Interviewer: The target is translation initiation factor IF-3: MKGGKRTQKAADKNRINEQITGVDEVRLIGTDGEQAGVVSINEALDAAAEAGVDLVEMSPNAEPPVCRLMDYGKFLFEKSKEQKEQKKKQKQIQVKEVKFRPGTDEGDYQVKLRNLRRFLEGGDKTKVTIRFRGREMAHQELGIELLNRVKNDLEEISIVESFPRRAEGRQMIMVLAPNKK

The starting minibinder is: MEWFERLRLVARAAARKGAETARRVLELGREYAERRALYIGDGEEYNERVNLFLRLLYRRFVAA

Designer: All structures and binding outcomes here are computed predictions, not measurements.

Interviewer: Binder Arg59 hydrogen-bonds to target Asn42, touches Leu45 and forms a salt bridge with Asp46. What does Arg59Asn do?

Designer: It is predicted to destabilize the complex greatly. No reliable pose emerges, but short, neutral asparagine probably cannot replace arginine's reach and charge.

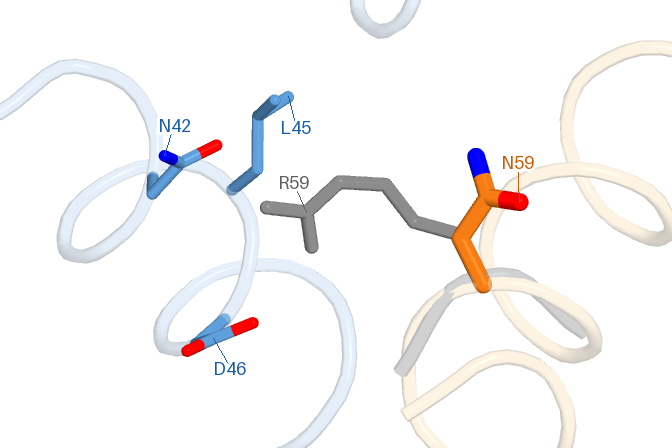
Arg59Asn overlaid on the parent pose, with the old side chain gray, the new one orange, and target Asn42, Leu45 and Asp46 blue. Each close-up shows one of several predicted models, with close polar atoms joined by dashes; only those that persist from model to model count as bonds in the text.

Interviewer: What about Leu52Met, where the leucine rests against target Ile16 and Glu18?

Designer: This mutant is far superior by the score and becomes the parent sequence. Methionine keeps both contacts and adds target Asn17 and Gln19, so its longer, flexible chain seems to follow this loop better.

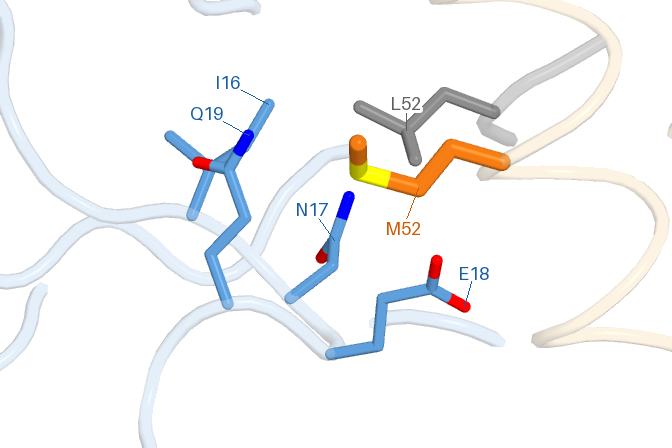
Leu52Met beside target Ile16, Asn17, Glu18 and Gln19.

Interviewer: And Leu56Phe with Arg59Trp? The leucine sits against target Leu45, Ala48 and Ala49, while the arginine pairs with Asp46 on the same helix.

Designer: Together they are predicted to destabilize the complex severely. Phenylalanine adds target Asn17, and tryptophan meets Glu18 and Leu45 without the salt bridge. Binder Met52 loses target Asn17 and Glu18, suggesting that the rings crowd it.

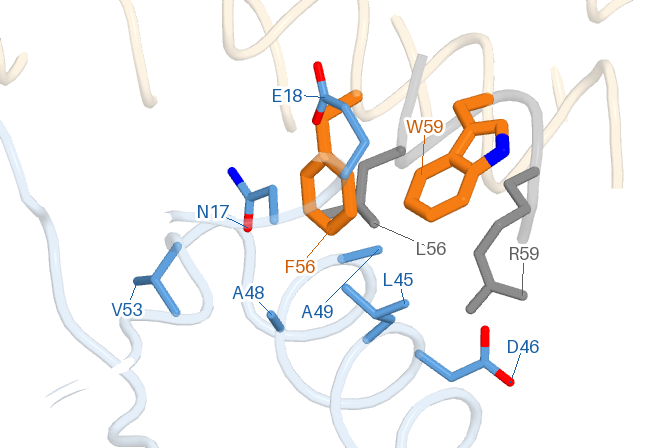
Leu56Phe and Arg59Trp near target Asn17, Glu18, Leu45 and Asp46.

Interviewer: Binder Leu57 only grazes target Ala49. How does Leu57Met fare?

Designer: By the score, it is far inferior. Methionine holds no steady target contact, while binder Phe61 gains one with target Glu50. These small shifts don't explain so large a drop.

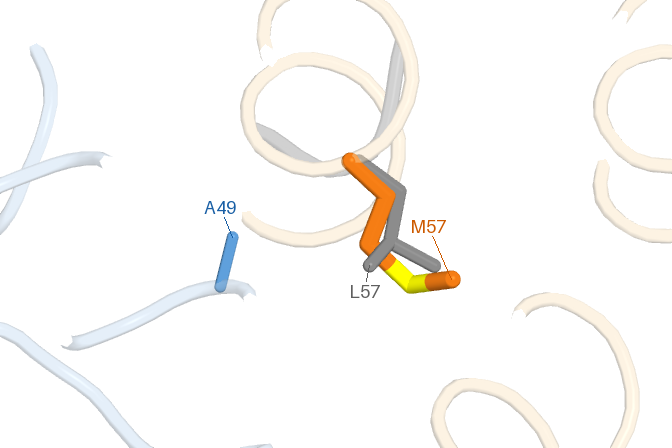
Leu57Met beside target Ala49.

Interviewer: Binder Tyr32 lies against target Val53 and Asp54, hydrogen-bonding to the latter. What happens with Tyr32Glu?

Designer: A large destabilization is predicted, and the binder cannot be placed with confidence. Glutamate removes the ring and probably puts a repelling negative charge beside target Asp54.

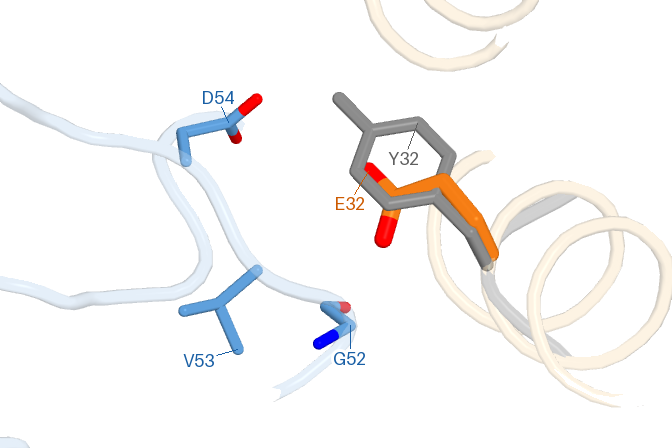
Tyr32Glu overlaid on the parent pose near target Gly52, Val53 and Asp54.

Interviewer: Take Arg55His with Leu56Glu. The arginine forms a salt bridge with target Glu18, and the leucine covers target Leu45, Ala48 and Ala49.

Designer: The pair scores as far inferior, with no dependable pose. Losing the salt bridge or pressing a charge onto a nonpolar patch could each be responsible.

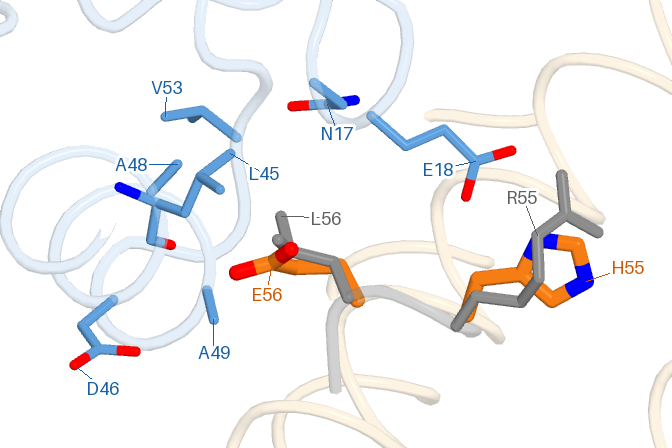
Arg55His and Leu56Glu overlaid on the parent pose near target Glu18, Leu45, Ala48 and Ala49.

Interviewer: What of Phe4Arg with Ala64Gln, where neither original residue steadily contacts the target?

Designer: They are predicted to stabilize the complex, and both enter the parent sequence. Binder Gln64 hydrogen-bonds to target Asp46, binder Arg4 makes no steady contact, and binder Arg49 loses its packing against target Tyr72. The new bond may help, but neither edit is isolated.

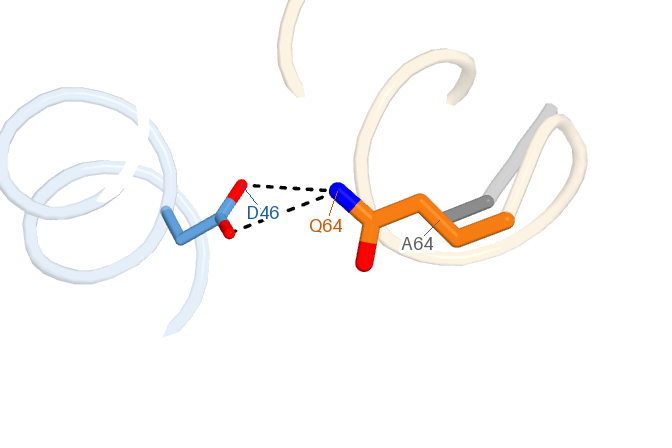
Ala64Gln beside target Asp46.

Interviewer: Consider Gly29Ala with Met52Leu. The glycine has no lasting target contact, while the methionine spans target Ile16 through Gln19.

Designer: That mutant is far inferior by the score. Alanine makes no steady contact, and leucine keeps only target Ile16 and Gln19. Binder Arg49 and Arg55 gain some packing, but reversing the favorable methionine edit likely accounts for part of the loss.

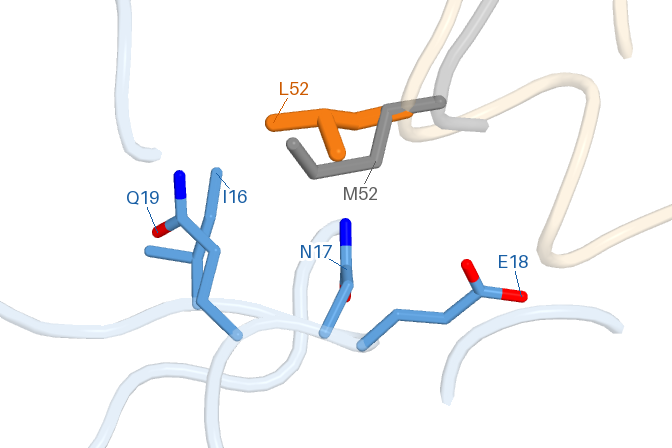
Met52Leu beside target Ile16, Asn17, Glu18 and Gln19.

Interviewer: And Asn51Ser with Phe53Leu? The asparagine has no steady target partner, and the phenylalanine lies on target Gly52.

Designer: These are predicted to destabilize the complex strongly. Serine also lacks a partner, leucine merely brushes target Val53, and binder Met52 loses target Asn17. A flat ring may cover the exposed backbone at glycine better, though the serine could matter too.

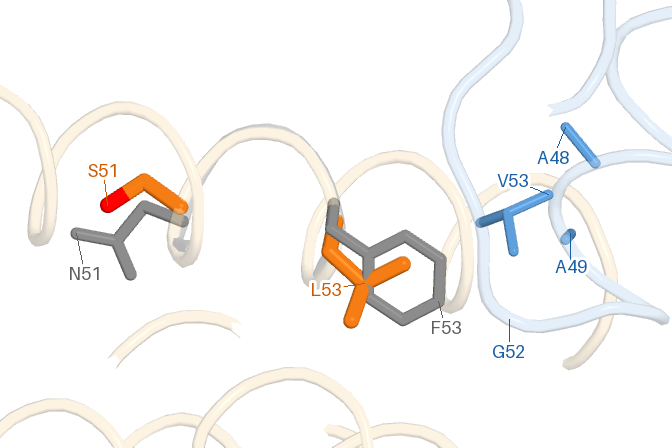
Phe53Leu and Asn51Ser near target Ala48, Ala49, Gly52 and Val53.

Interviewer: Binder Arg36 makes a salt bridge with target Asp54 and touches Gly73. What does Arg36Gln do?

Designer: It is superior by the score and joins the parent sequence. Glutamine trades those contacts for a hydrogen bond to target Asp71. Perhaps a shorter, neutral side chain fits more easily beside the positive binder Arg35.

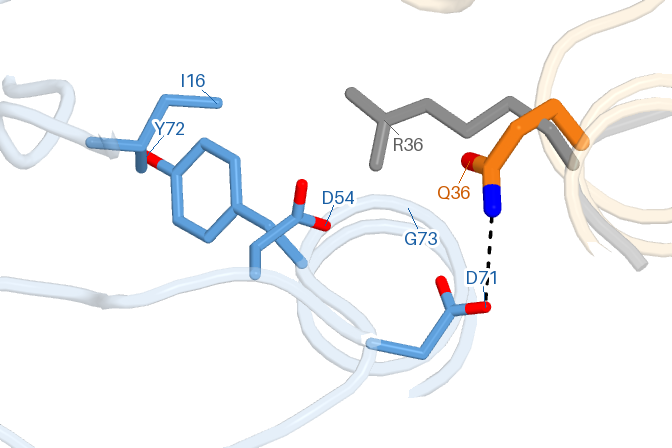
Arg36Gln near target Asp54, Asp71 and Gly73.

Interviewer: How about Ile40Phe with Met52Leu? The isoleucine skims target Gly73, and the methionine lines target Ile16 through Gln19.

Designer: The combination is predicted to destabilize the complex. Phenylalanine settles against target Gly73, but leucine reaches only Ile16 and Glu18. Thinner coverage of that loop plausibly outweighs anything the ring adds.

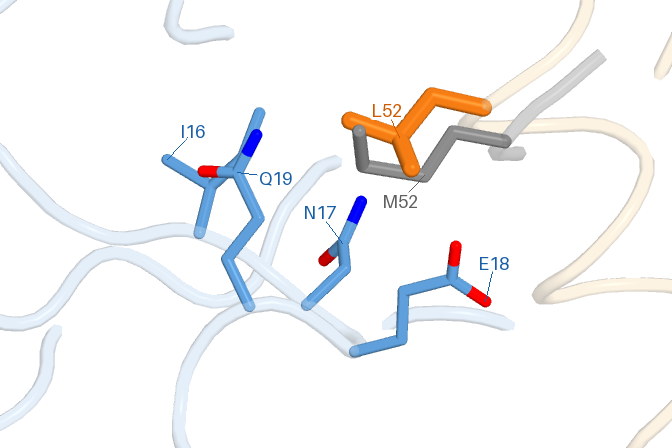
Met52Leu with target Ile16, Asn17, Glu18 and Gln19.

Interviewer: Binder Leu57 now rests on target Ala49. What about Leu57Val?

Designer: The score is essentially unchanged, so the parent sequence keeps leucine. Valine hardly reaches target Ala49, while binder Phe61 gains contact with target Ala49 and Glu50, possibly compensating. Given the methionine result, this position may prefer a branched side chain.

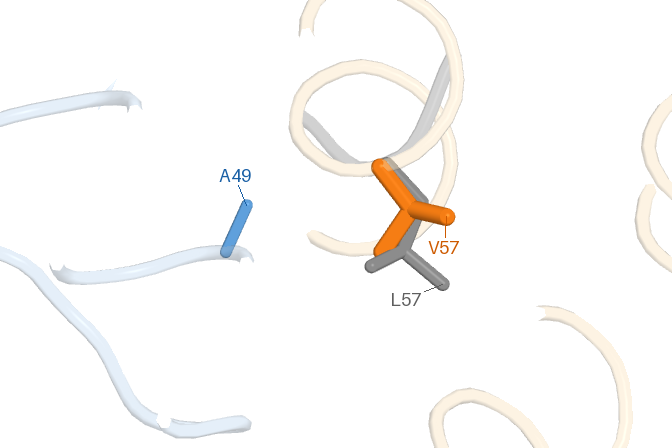
Leu57Val beside target Ala49.

Interviewer: What if Met52Leu comes with Phe53Tyr? The methionine covers target Ile16 through Gln19, and the phenylalanine covers target Gly52.

Designer: The result is inferior by the score. Tyrosine hydrogen-bonds to the backbone of target Ala49 and touches Ala49, Gly52 and Val53. Leucine holds only target Ile16 and Gln19, and binder Leu56 exchanges target Ala48 for Asn17. Losing methionine is a likely cost, leaving tyrosine's own effect unclear.

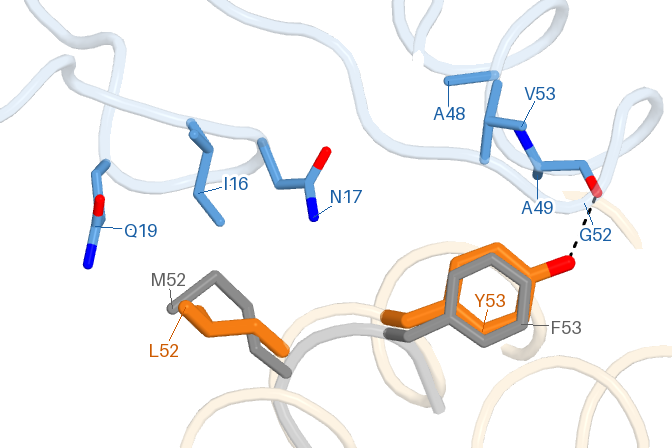
Phe53Tyr and Met52Leu near target Ile16, Gln19, Ala49 and Gly52.

Interviewer: And Leu28Asn with Tyr39Met? The leucine lightly contacts target Ala49, Glu50 and Gly52, while the tyrosine lies across target Gly73, Lys74 and Phe77.

Designer: The prediction is that they destabilize the complex. Asparagine hydrogen-bonds to the backbone of target Ala49, but binder Arg24 loses its bond to the backbone of target Glu50. Methionine keeps tyrosine's partners. Either the lost bond or the missing ring might be the cause.

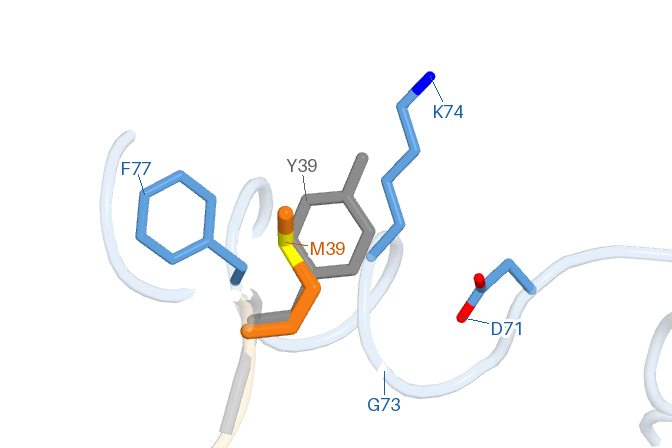
Tyr39Met near target Asp71, Gly73, Lys74 and Phe77.

Interviewer: Binder Tyr32 both leans on target Asp54 and hydrogen-bonds to it. How does Tyr32Arg compare?

Designer: It scores as inferior, despite forming a salt bridge with target Asp54. The penalty is milder than with glutamate, so charge seems to matter, but tyrosine's ring and hydroxyl apparently suit the site better than either charged residue.

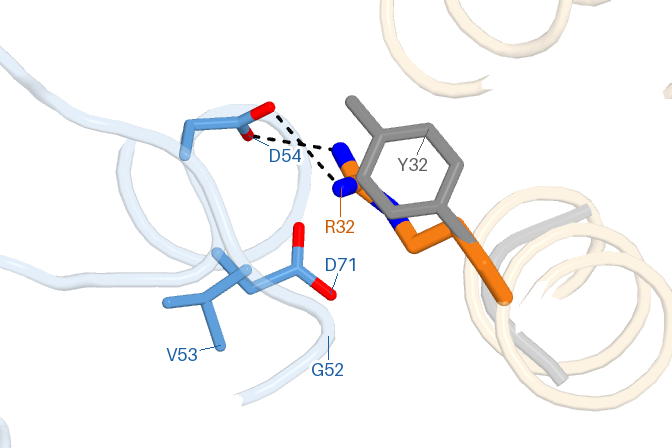
Tyr32Arg near target Gly52, Val53, Asp54 and Asp71.

Interviewer: Consider Leu56Asp with Arg59Phe. The leucine contacts target Leu45, Ala48 and Ala49, and the arginine engages target Asn42, Leu45 and Asp46.

Designer: This mutant is predicted to destabilize the complex greatly and yields no trustworthy pose. Aspartate would bring charge to a nonpolar patch, and phenylalanine cannot form a salt bridge, so both may contribute.

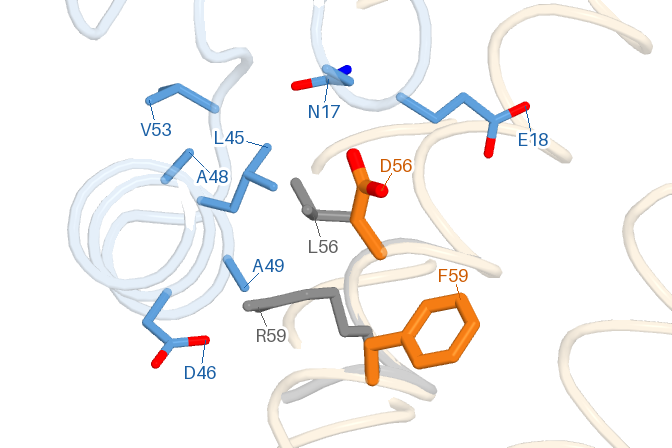
Leu56Asp and Arg59Phe overlaid on the parent pose near target Leu45, Asp46, Ala48 and Ala49.

Interviewer: What about Arg49Tyr with Phe53Trp? The arginine brushes target Ile16, Tyr72, Gly73 and Leu76, and the phenylalanine sits on target Gly52.

Designer: By the score, they are far inferior. Tyrosine meets target Met1, Ile16 and Tyr72, while tryptophan covers Ala49 and Gly52 and hydrogen-bonds to the Val53 backbone. However, binder Arg24, Met52 and Leu57 lose target Glu50, Asn17 and Ala49, respectively. The bulky rings may gain contacts at the expense of the wider fit.

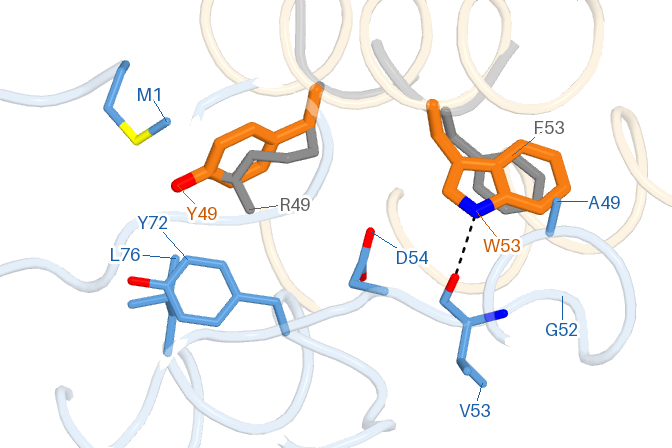
Phe53Trp and Arg49Tyr near target Met1, Ala49, Gly52, Val53 and Tyr72.

Interviewer: Which design ranks highest overall?

Designer: The one carrying Phe4Arg, Arg36Gln, Leu52Met and Ala64Gln, which has a confidently predicted interface and is far superior to the start by the score: MEWRERLRLVARAAARKGAETARRVLELGREYAERQALYIGDGEEYNERVNMFLRLLYRRFVAQ

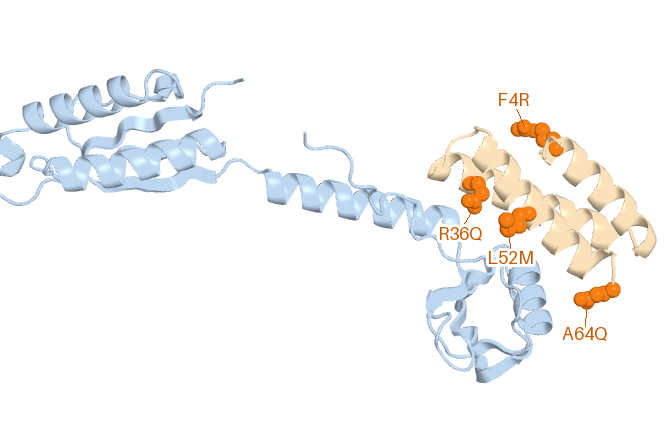
The whole final complex, with the target pale blue, the binder pale orange and side chains that differ from the start as orange spheres.

Interviewer: What does this target want from a binder?

Designer: The predictions favor a closely fitted nonpolar center on the binder's third helix. Binder Met52 follows the target loop from Ile16 to Gln19, binder Leu56 covers target Leu45, Ala48 and Ala49, and binder Phe53 lies on target Gly52, although the evidence for those last two positions comes from paired edits. Leucine or valine serves at binder position 57.

Around that center, they favor polar partners for the target's acidic residues: binder Arg59 and perhaps Gln64 for target Asp46, binder Arg55 for target Glu18, binder Tyr32 for target Asp54, and neutral binder Gln36 for target Asp71. Binder Arg35 also pairs with target Asp71, and binder Tyr39 extends the packing to target Phe77.

On the binder, the predictions argue against acidic residues at positions 32 and 56, giving up Met52 or Arg59, methionine at 57, and pairs of bulky rings that disturb existing contacts. An added salt bridge or hydrogen bond does not by itself ensure stronger predicted binding.